# Mutating a nanobody against a putative nucleotidyltransferase

The target was a putative nucleotidyltransferase from *Desulfosporosinus*: MHTPTTINIIVALLANKAKEIASDKLVKVILYGSYARGDYEEWSDIDVMVLVNGDDQTTKLFEQELWKYCNDLELNYDVVLSVIVKDYNHFQNWKNVLPFYANVQNEGVVVNA

The starting nanobody, numbered sequentially along its chain, was: QVQLVEYGGGSVQAGGYLRLSCVASGSRLKLYDVGWYRQAPGKERELVASITRGGSTNYADSVKGRFTISRDNAKNTVYLQMNSLKPEDTAVYYCAAWRVSRPGLNYWGQGTQVTVSS

Modelled complex:
């Protein structure tokens, strides 16, 4: 059903799409959550953070485009994707303060950095 | 591309019933919260009933006890059973789907007309 190889393929496809959308603004793609920790269950979300150089408006536009692509991946691979797009500088400034960002920093696996 | 299509609208006498269906394609509806909305001419669109992906339901006061929302994820379909219909239930009924994790990305059907005559 959801093998590590399948997850790696899905995340790579998502990272390629993020590069297509954000071009030179893309900084990093990070897999986090249960799939990064290895303690996922059958319908656990595949949690991905996409870090870009961009203000709130730009990150929101990239996020909405990625969500449309996520619909295709979810249908084709029968998975649940949770993708968020954040400004890289904002993440760097808050990663030791906000519990969510600290968790992403500590458990995250960089994909196509 | 996610698409929603409503079925089951029509004309019925007051006190009657109808069952609406919202059929999805291009995604698995089990991942979504789904709502039925209605809009009468000259009025704002209003939420009638909703069902979360976990099955919790909510209803507008005007329809409580008369309408029941349900989902069949295997058929990629959400239903609205409308009993004890009143003329004030006359409207175009729309289904909508959204995910809490994807705010601002909502999908809407094109609507189905429900007409209740006295």
């Amino acid at each position: 059903m959801h093998t590590p190889t399948t997850i790696n393929i899905i995340v790579a496809l998502l990272a390629n799409k993020a590069k297509e959308i954000a071009s030179d603004k893309l900084v990093k793609v990070i897999l986090y959550g249960s799939y990064a920790r290895g303690d996922y269950e059958e319908w656990s979300d595949i949690d991905v953070m996409v870090l870009v150089n961009g203000d709130d408006q730009t990150t929101k536009l990239f996020e909405q485009e990625l969500w449309k692509y996520c619909n295709d991946l979810e249908l084709n691979y029968d998975v649940v994707l949770s993708v968020i797009v954040k400004d890289y500088n904002h993440f760097q400034n808050w990663k030791n303060v906000l519990p969510f960002y600290a968790n992403v920093q500590n458990e995250g696996v960089v994909v196509n950095a | 591309q996610v698409q929603l299509v409503e079925y089951g609208g029509g004309s019925v006498q007051a006190g009657g019933y109808l069952r609406l269906s919202c059929v999805a394609s291009g995604s698995r509806l089990k991942l979504y919260d789904v709502g039925w909305y209605r809009q009468a001419p000259g009025k704002e669109r209003e939420l009638v009933a909703s069902i979360t992906r976990g099955g919790s339901t909510n209803y507008a006061d005007s329809v409580k006890g008369r309408f029941t929302i349900s989902r069949d994820n295997a058929k990629n379909t959400v239903y609205l059973q409308m009993n004890s219909l009143k003329p004030e239930d006359t409207a175009v009924y729309y289904c909508a789907a959204w995910r809490v994790s994807r705010p601002g990305l909502n999908y809407w059907g094109q609507g189905t007309q429900v007409t209740v005559s006295s």

Every structure and outcome here was predicted by a model that scored the interface, and none was measured.

## V100P

Replacing V100 with proline in the nanobody's third binding loop, CDR3, gave a design that was inferior by the score. Neither version could be placed reliably on the target, so contacts offered no explanation. The starting sequence remained the template, the design on which further mutations were made.

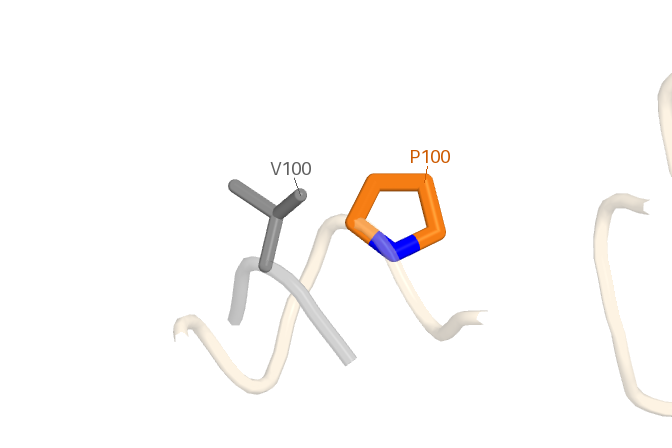
V100P, with the old side chain in gray, the new one in orange and no target residue (otherwise blue) near enough to draw. In every panel, a dashed line is a polar contact in that particular model; some don't hold up in repeat predictions, and the text doesn't count them.

## Y32W

Y32W, in CDR1, was superior by the score and became the template. The nanobody now had a credible placement, although W32 only grazed the target's N71. The larger ring may have helped by shaping the binding loops, since so faint a contact hardly explained the gain.

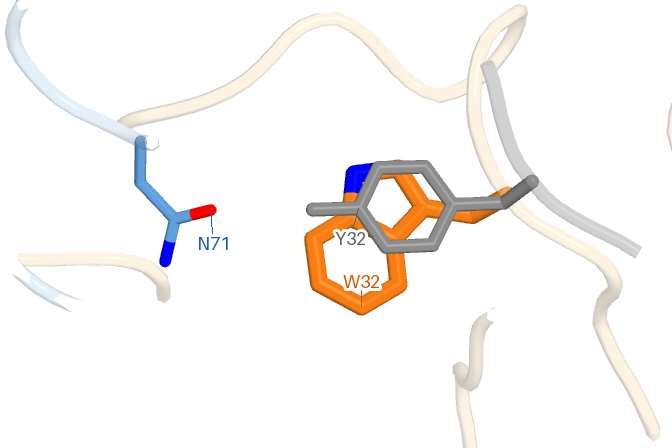
Y32W beside the target's N71.

## L31H and Y107F

Pairing L31H in CDR1 with Y107F in CDR3 was inferior by the score. In the template, L31 rested against the target's E74, and Y107 hydrogen-bonded to the target's N71. The mutant had no dependable placement, and this design alone could not assign blame to either change.

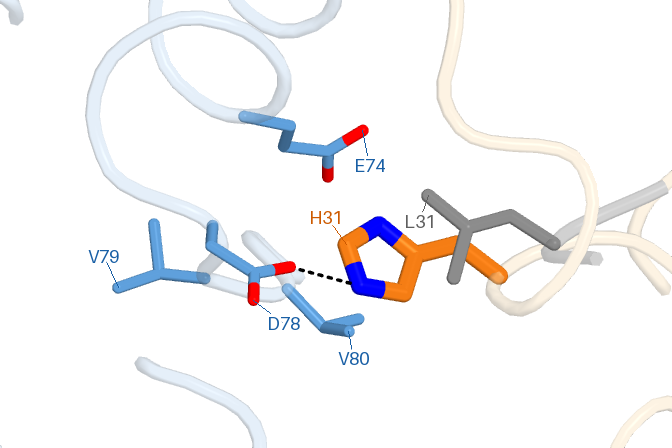
L31H with the target's E74, D78, V79 and V80.

## P103A and G104R

The CDR3 mutations P103A and G104R were together far inferior by the score. P103 had leaned on the target's W67 and made a backbone hydrogen bond to its Q64, which G104 also brushed. Afterward, the nanobody's position was uncertain. Proline restricts a backbone and glycine permits unusual turns, so replacing both may have disturbed the loop's shape.

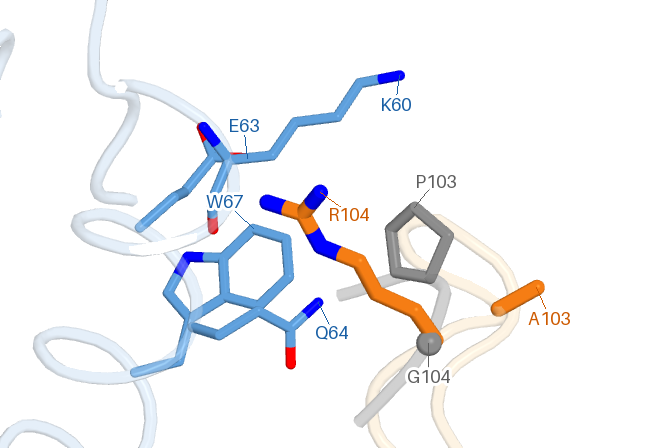
P103A and G104R laid onto the template's pose, with the target's K60, E63, Q64 and W67.

## L31H

On its own, L31H was inferior by the score and was dropped. It replaced the leucine that lay against the target's E74 with a more polar ring, and the complex could no longer be modelled with confidence. No new contacts were therefore available to explain the result.

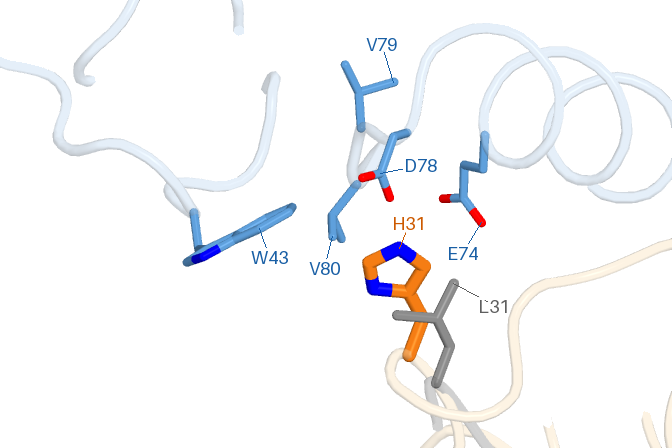
L31H with the target's W43, E74, D78, V79 and V80.

## Y107F

By the score, Y107F alone was far inferior, leaving the Y32W design as the template. Phenylalanine kept the ring but lacked tyrosine's hydroxyl, and the placement became unreliable. This suggested that the hydrogen bond from Y107 to the target's N71 mattered in this particular template.

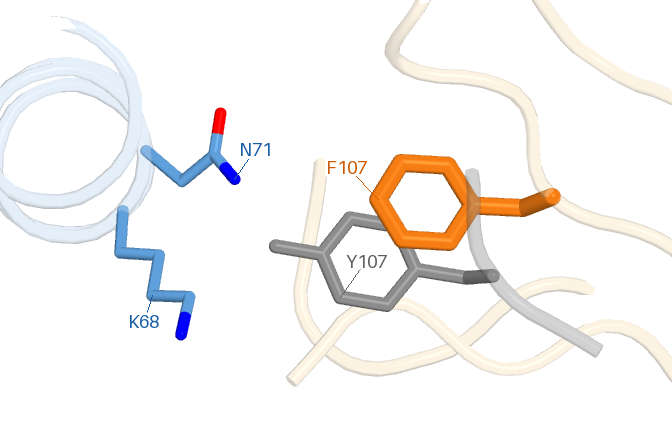
Y107F near the target's K68 and N71.

## K30S, L31H and L105Y

Combining K30S and L31H in CDR1 with L105Y in CDR3 was far superior by the score, and all three entered the template. K30 had skimmed the target's D78, whereas S30 made no lasting contact. H31 kept leucine's contact with the target's E74, extended across D78, V79 and V80, and hydrogen-bonded to D78.

L105 had rested on the target's W67 and K68, while Y105 lay against W67 and hydrogen-bonded to N71. Elsewhere, the nanobody's R53 gained a salt bridge to the target's D45, and its R102 moved a hydrogen bond from the target's L81 backbone to that of W67. No single mutation could take the credit, but histidine's earlier setback suggested that its value depended on the surrounding sequence.

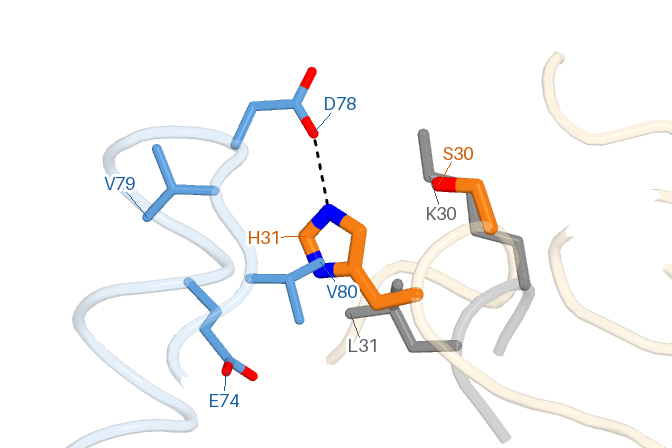
L31H and K30S with the target's E74, D78, V79 and V80.

## V100E

V100E in CDR3 proved superior by the score and was carried forward. Neither valine nor glutamate held a consistent contact with the target, but the neighboring R99 now settled against the target's V80. The benefit was probably indirect, perhaps from a charged side chain favoring a different arrangement of the loop.

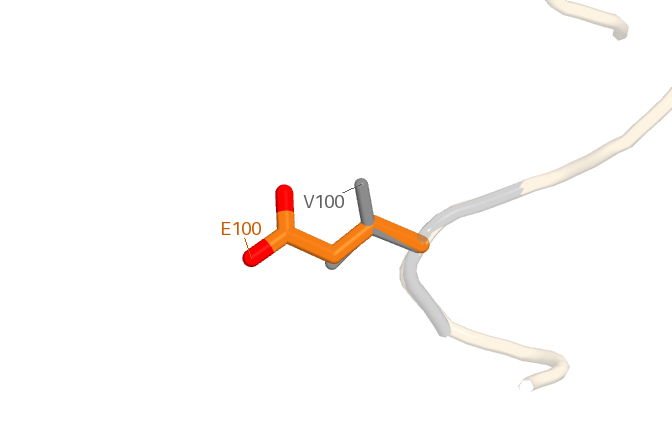
V100E, with no target residue close enough to show.

## W32Y and Y105F

The design carrying W32Y and Y105F was far inferior by the score. W32 had only brushed the target's N71, while Y105 had hydrogen-bonded to it and lain against W67 and K68. The mutant could not be positioned reliably. Losing the hydroxyl at 105, undoing the earlier gain at 32, or both may have been responsible.

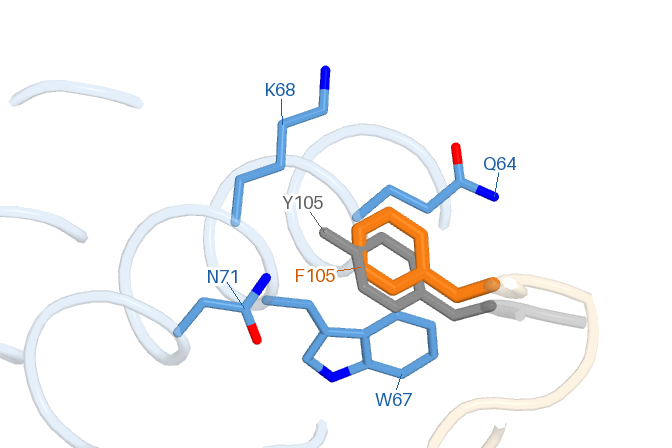
Y105F with the target's Q64, W67, K68 and N71.

## Y105I

Y105I came out far inferior by the score. Tyrosine had engaged the target's helix at W67, K68 and N71, but isoleucine found no stable contact, and the nanobody's R102 lost its hydrogen bond to the W67 backbone. A shorter side chain that branches near the backbone may have been poorly shaped to reach this surface.

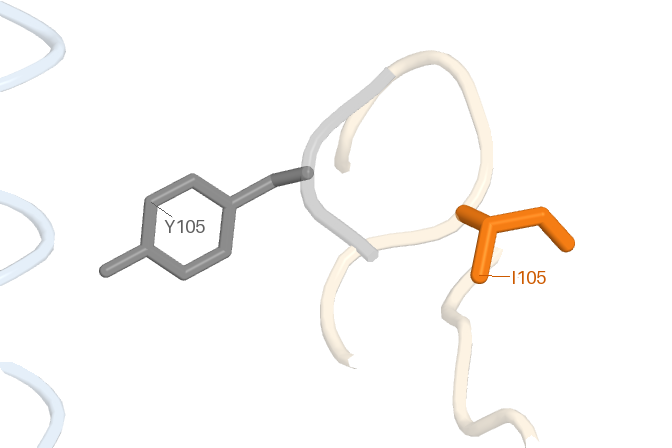
Y105I with the old nanobody laid onto the new pose and no target residue near enough to draw.

## S27I, R28N and S101E

Together, S27I and R28N in CDR1 and S101E in CDR3 were inferior by the score. Position 27 traded a faint touch on the target's L75 for packing against N71. R28 had lain along the target's L75 and D78, hydrogen-bonding to the first's backbone and forming a salt bridge with the second, but the shorter, neutral asparagine scarcely reached either.

S101 had grazed the target's W67 and S82, whereas E101 put a negative charge near its acidic D45. The nanobody's H31 also let go of E74 and D78, although Y105 gained contacts with the target's Q64 and K68. A poorer charge match was a plausible cause, though no mutation was isolated.

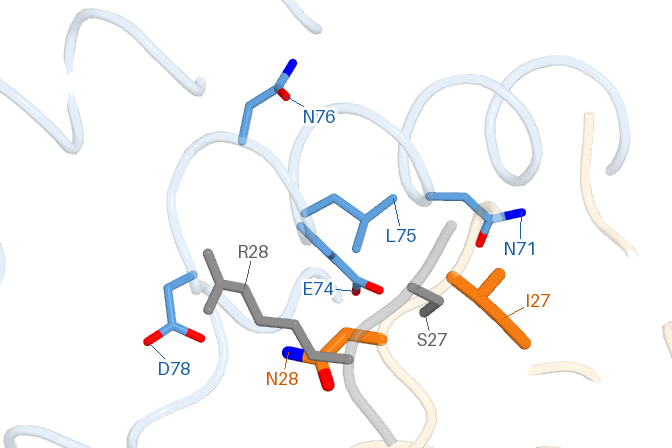
R28N and S27I with the target's N71, E74, L75, N76 and D78.

## Y107V

Y107V was inferior by the score and was not kept. Tyrosine's hydrogen bond to the target's N71 disappeared, and the small, nonpolar valine made no persistent contact. Over in CDR1, H31 lost its hold on the target's E74 and D78, suggesting that a change in one loop could alter how another was seated.

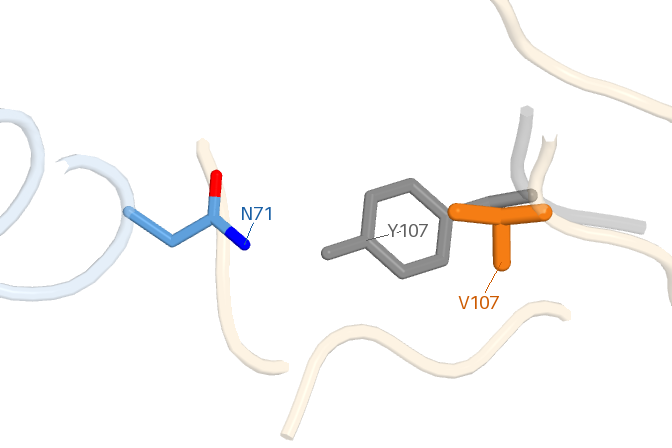
Y107V beside the target's N71.

## R102S

Shortening CDR3's R102 to serine was far inferior by the score. Arginine had lain against the target's W67, hydrogen-bonded to that residue's backbone and to N71, and formed a salt bridge with E74. Serine, lacking both reach and charge, merely skimmed the target's W67, S82 and V83.

The nanobody's Y105 and Y107 also lost their bonds to N71. New hydrogen bonds from its G26 and S27 to N71, and from H31 to the target's V79 backbone, apparently did not compensate.

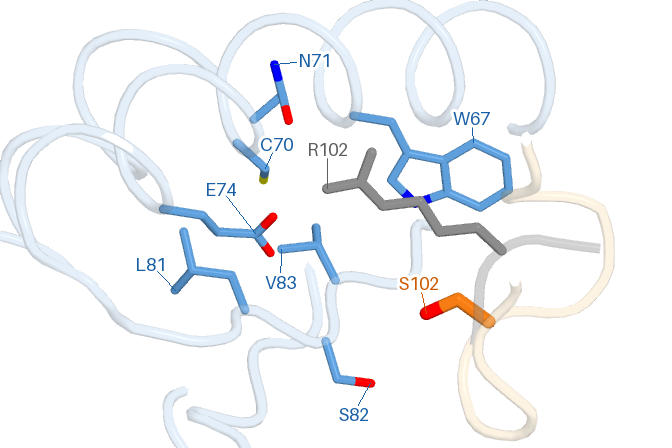
R102S among the target's W67, C70, N71, E74, L81, S82 and V83.

## Y105Q and Y107F

Y105Q with Y107F was superior by the score and became the template. Both tyrosines gave up their hydrogen bonds to the target's N71. Q105 still rested on the target's W67, though no longer on K68, and F107 only grazed N71. The nanobody's S101 settled against the target's S82, while R102 lost its bond to the W67 backbone.

These contacts did not readily explain the gain. Y107F had been costly in an earlier template, so the need for its hydroxyl seemed to depend on context.

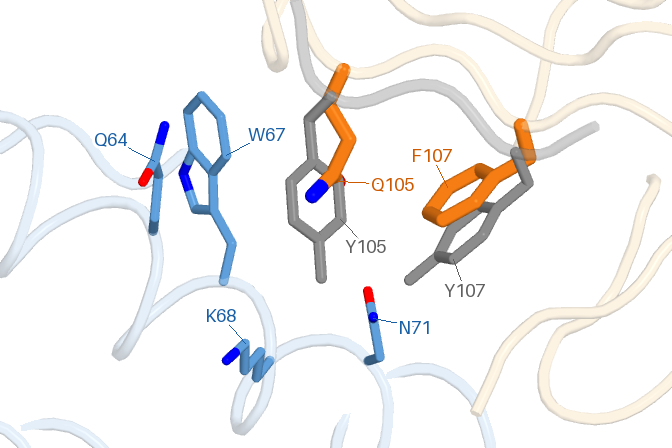
Y105Q and Y107F with the target's Q64, W67, K68 and N71.

## H31L

Restoring leucine with H31L was far inferior by the score. Leucine retained contact with the target's E74 and V80 but lost V79 and D78, including a hydrogen bond that its side chain could not make. The nanobody's R28 shifted from the target's L75 to the backbones of E74 and V79, and R53 lost its salt bridge to the target's D45. In this template, histidine's polar ring appeared to help align the wider interface.

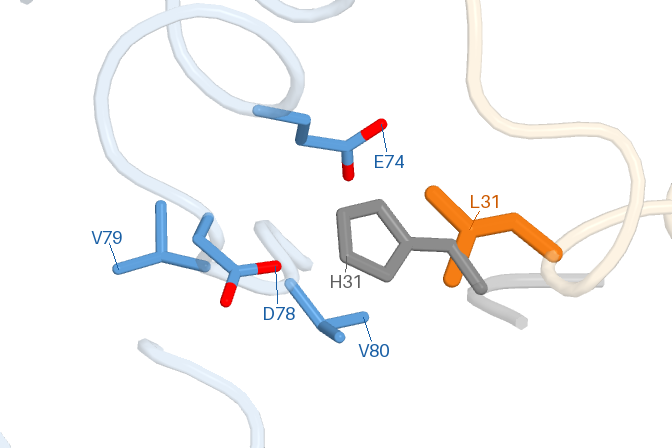
H31L with the target's E74, D78, V79 and V80.

## R102W

By the score, R102W was far inferior. Arginine had linked the target's W67, N71 and E74, whereas the tryptophan design had no trustworthy placement. With both a small and a bulky replacement faring badly, the position seemed to call for a flexible chain with a positive tip.

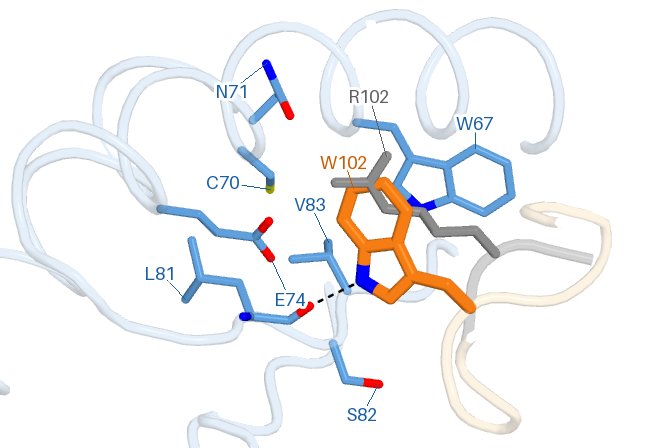
R102W among the target's W67, C70, N71, E74, L81, S82 and V83.

## S101T

S101T was inferior by the score, and the template stood. Both serine and threonine sat against the target's S82, but the nanobody's R99 lost its hydrogen bond to the target's L81 backbone. The extra methyl group may have nudged CDR3 out of line with that strand.

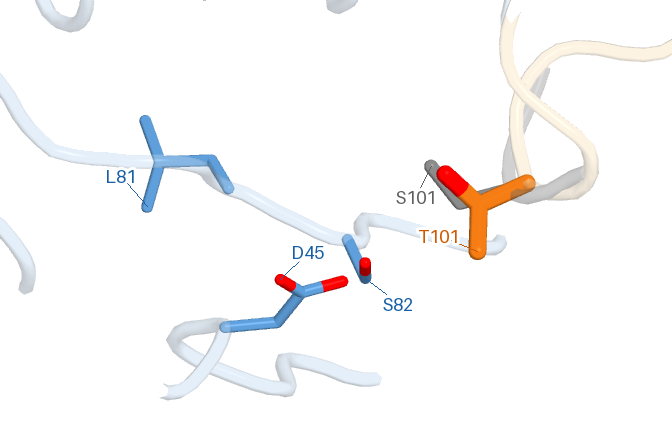
S101T with the target's D45, L81 and S82.

## The final design

The best design overall came from the Y105Q and Y107F step: QVQLVEYGGGSVQAGGYLRLSCVASGSRLSHWDVGWYRQAPGKERELVASITRGGSTNYADSVKGRFTISRDNAKNTVYLQMNSLKPEDTAVYYCAAWRESRPGQNFWGQGTQVTVSS

Relative to the start, it carried K30S, L31H, Y32W, V100E, L105Q and Y107F. It was far superior by the score, and its interface was predicted with confidence.

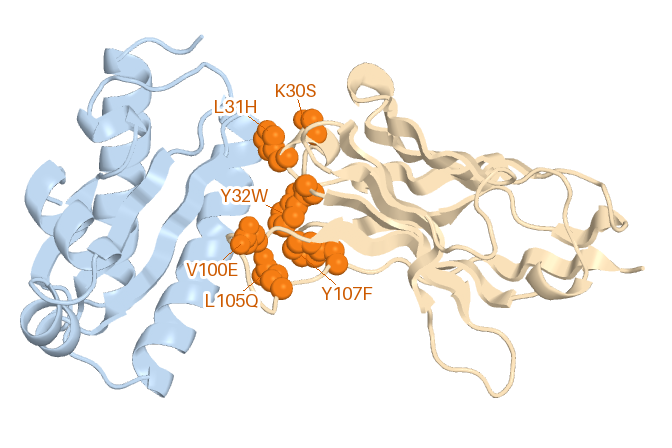
The final complex, with the target in pale blue, the nanobody in pale orange and side chains that differ from the start as orange spheres.

## What this target wanted from a binder

The predictions favored long, positive side chains facing the target's acids: the nanobody's R28 paired with D78, R53 with D45, and both R99 and R102 with E74. Once S30 and the CDR3 changes were present, they also favored histidine at 31, which could both cover the target's E74 and D78 to V80 and hydrogen-bond to D78.

The target's W67 provided a packing surface for the nanobody's R102, P103 and Q105, while a small serine at 101 suited the strand at the target's S82. W32 and E100 helped despite little or no direct contact.

The predictions argued against serine or tryptophan at 102, isoleucine at 105, threonine at 101, valine at 107 and replacing P103 and G104 together. Less certainly, they discouraged removing R28 or placing an acid near the target's D45. Tyrosine hydrogen bonds to the target's N71 were dispensable in the end, and both L31H and Y107F, each inferior alone in an early template, found a place in the best combination.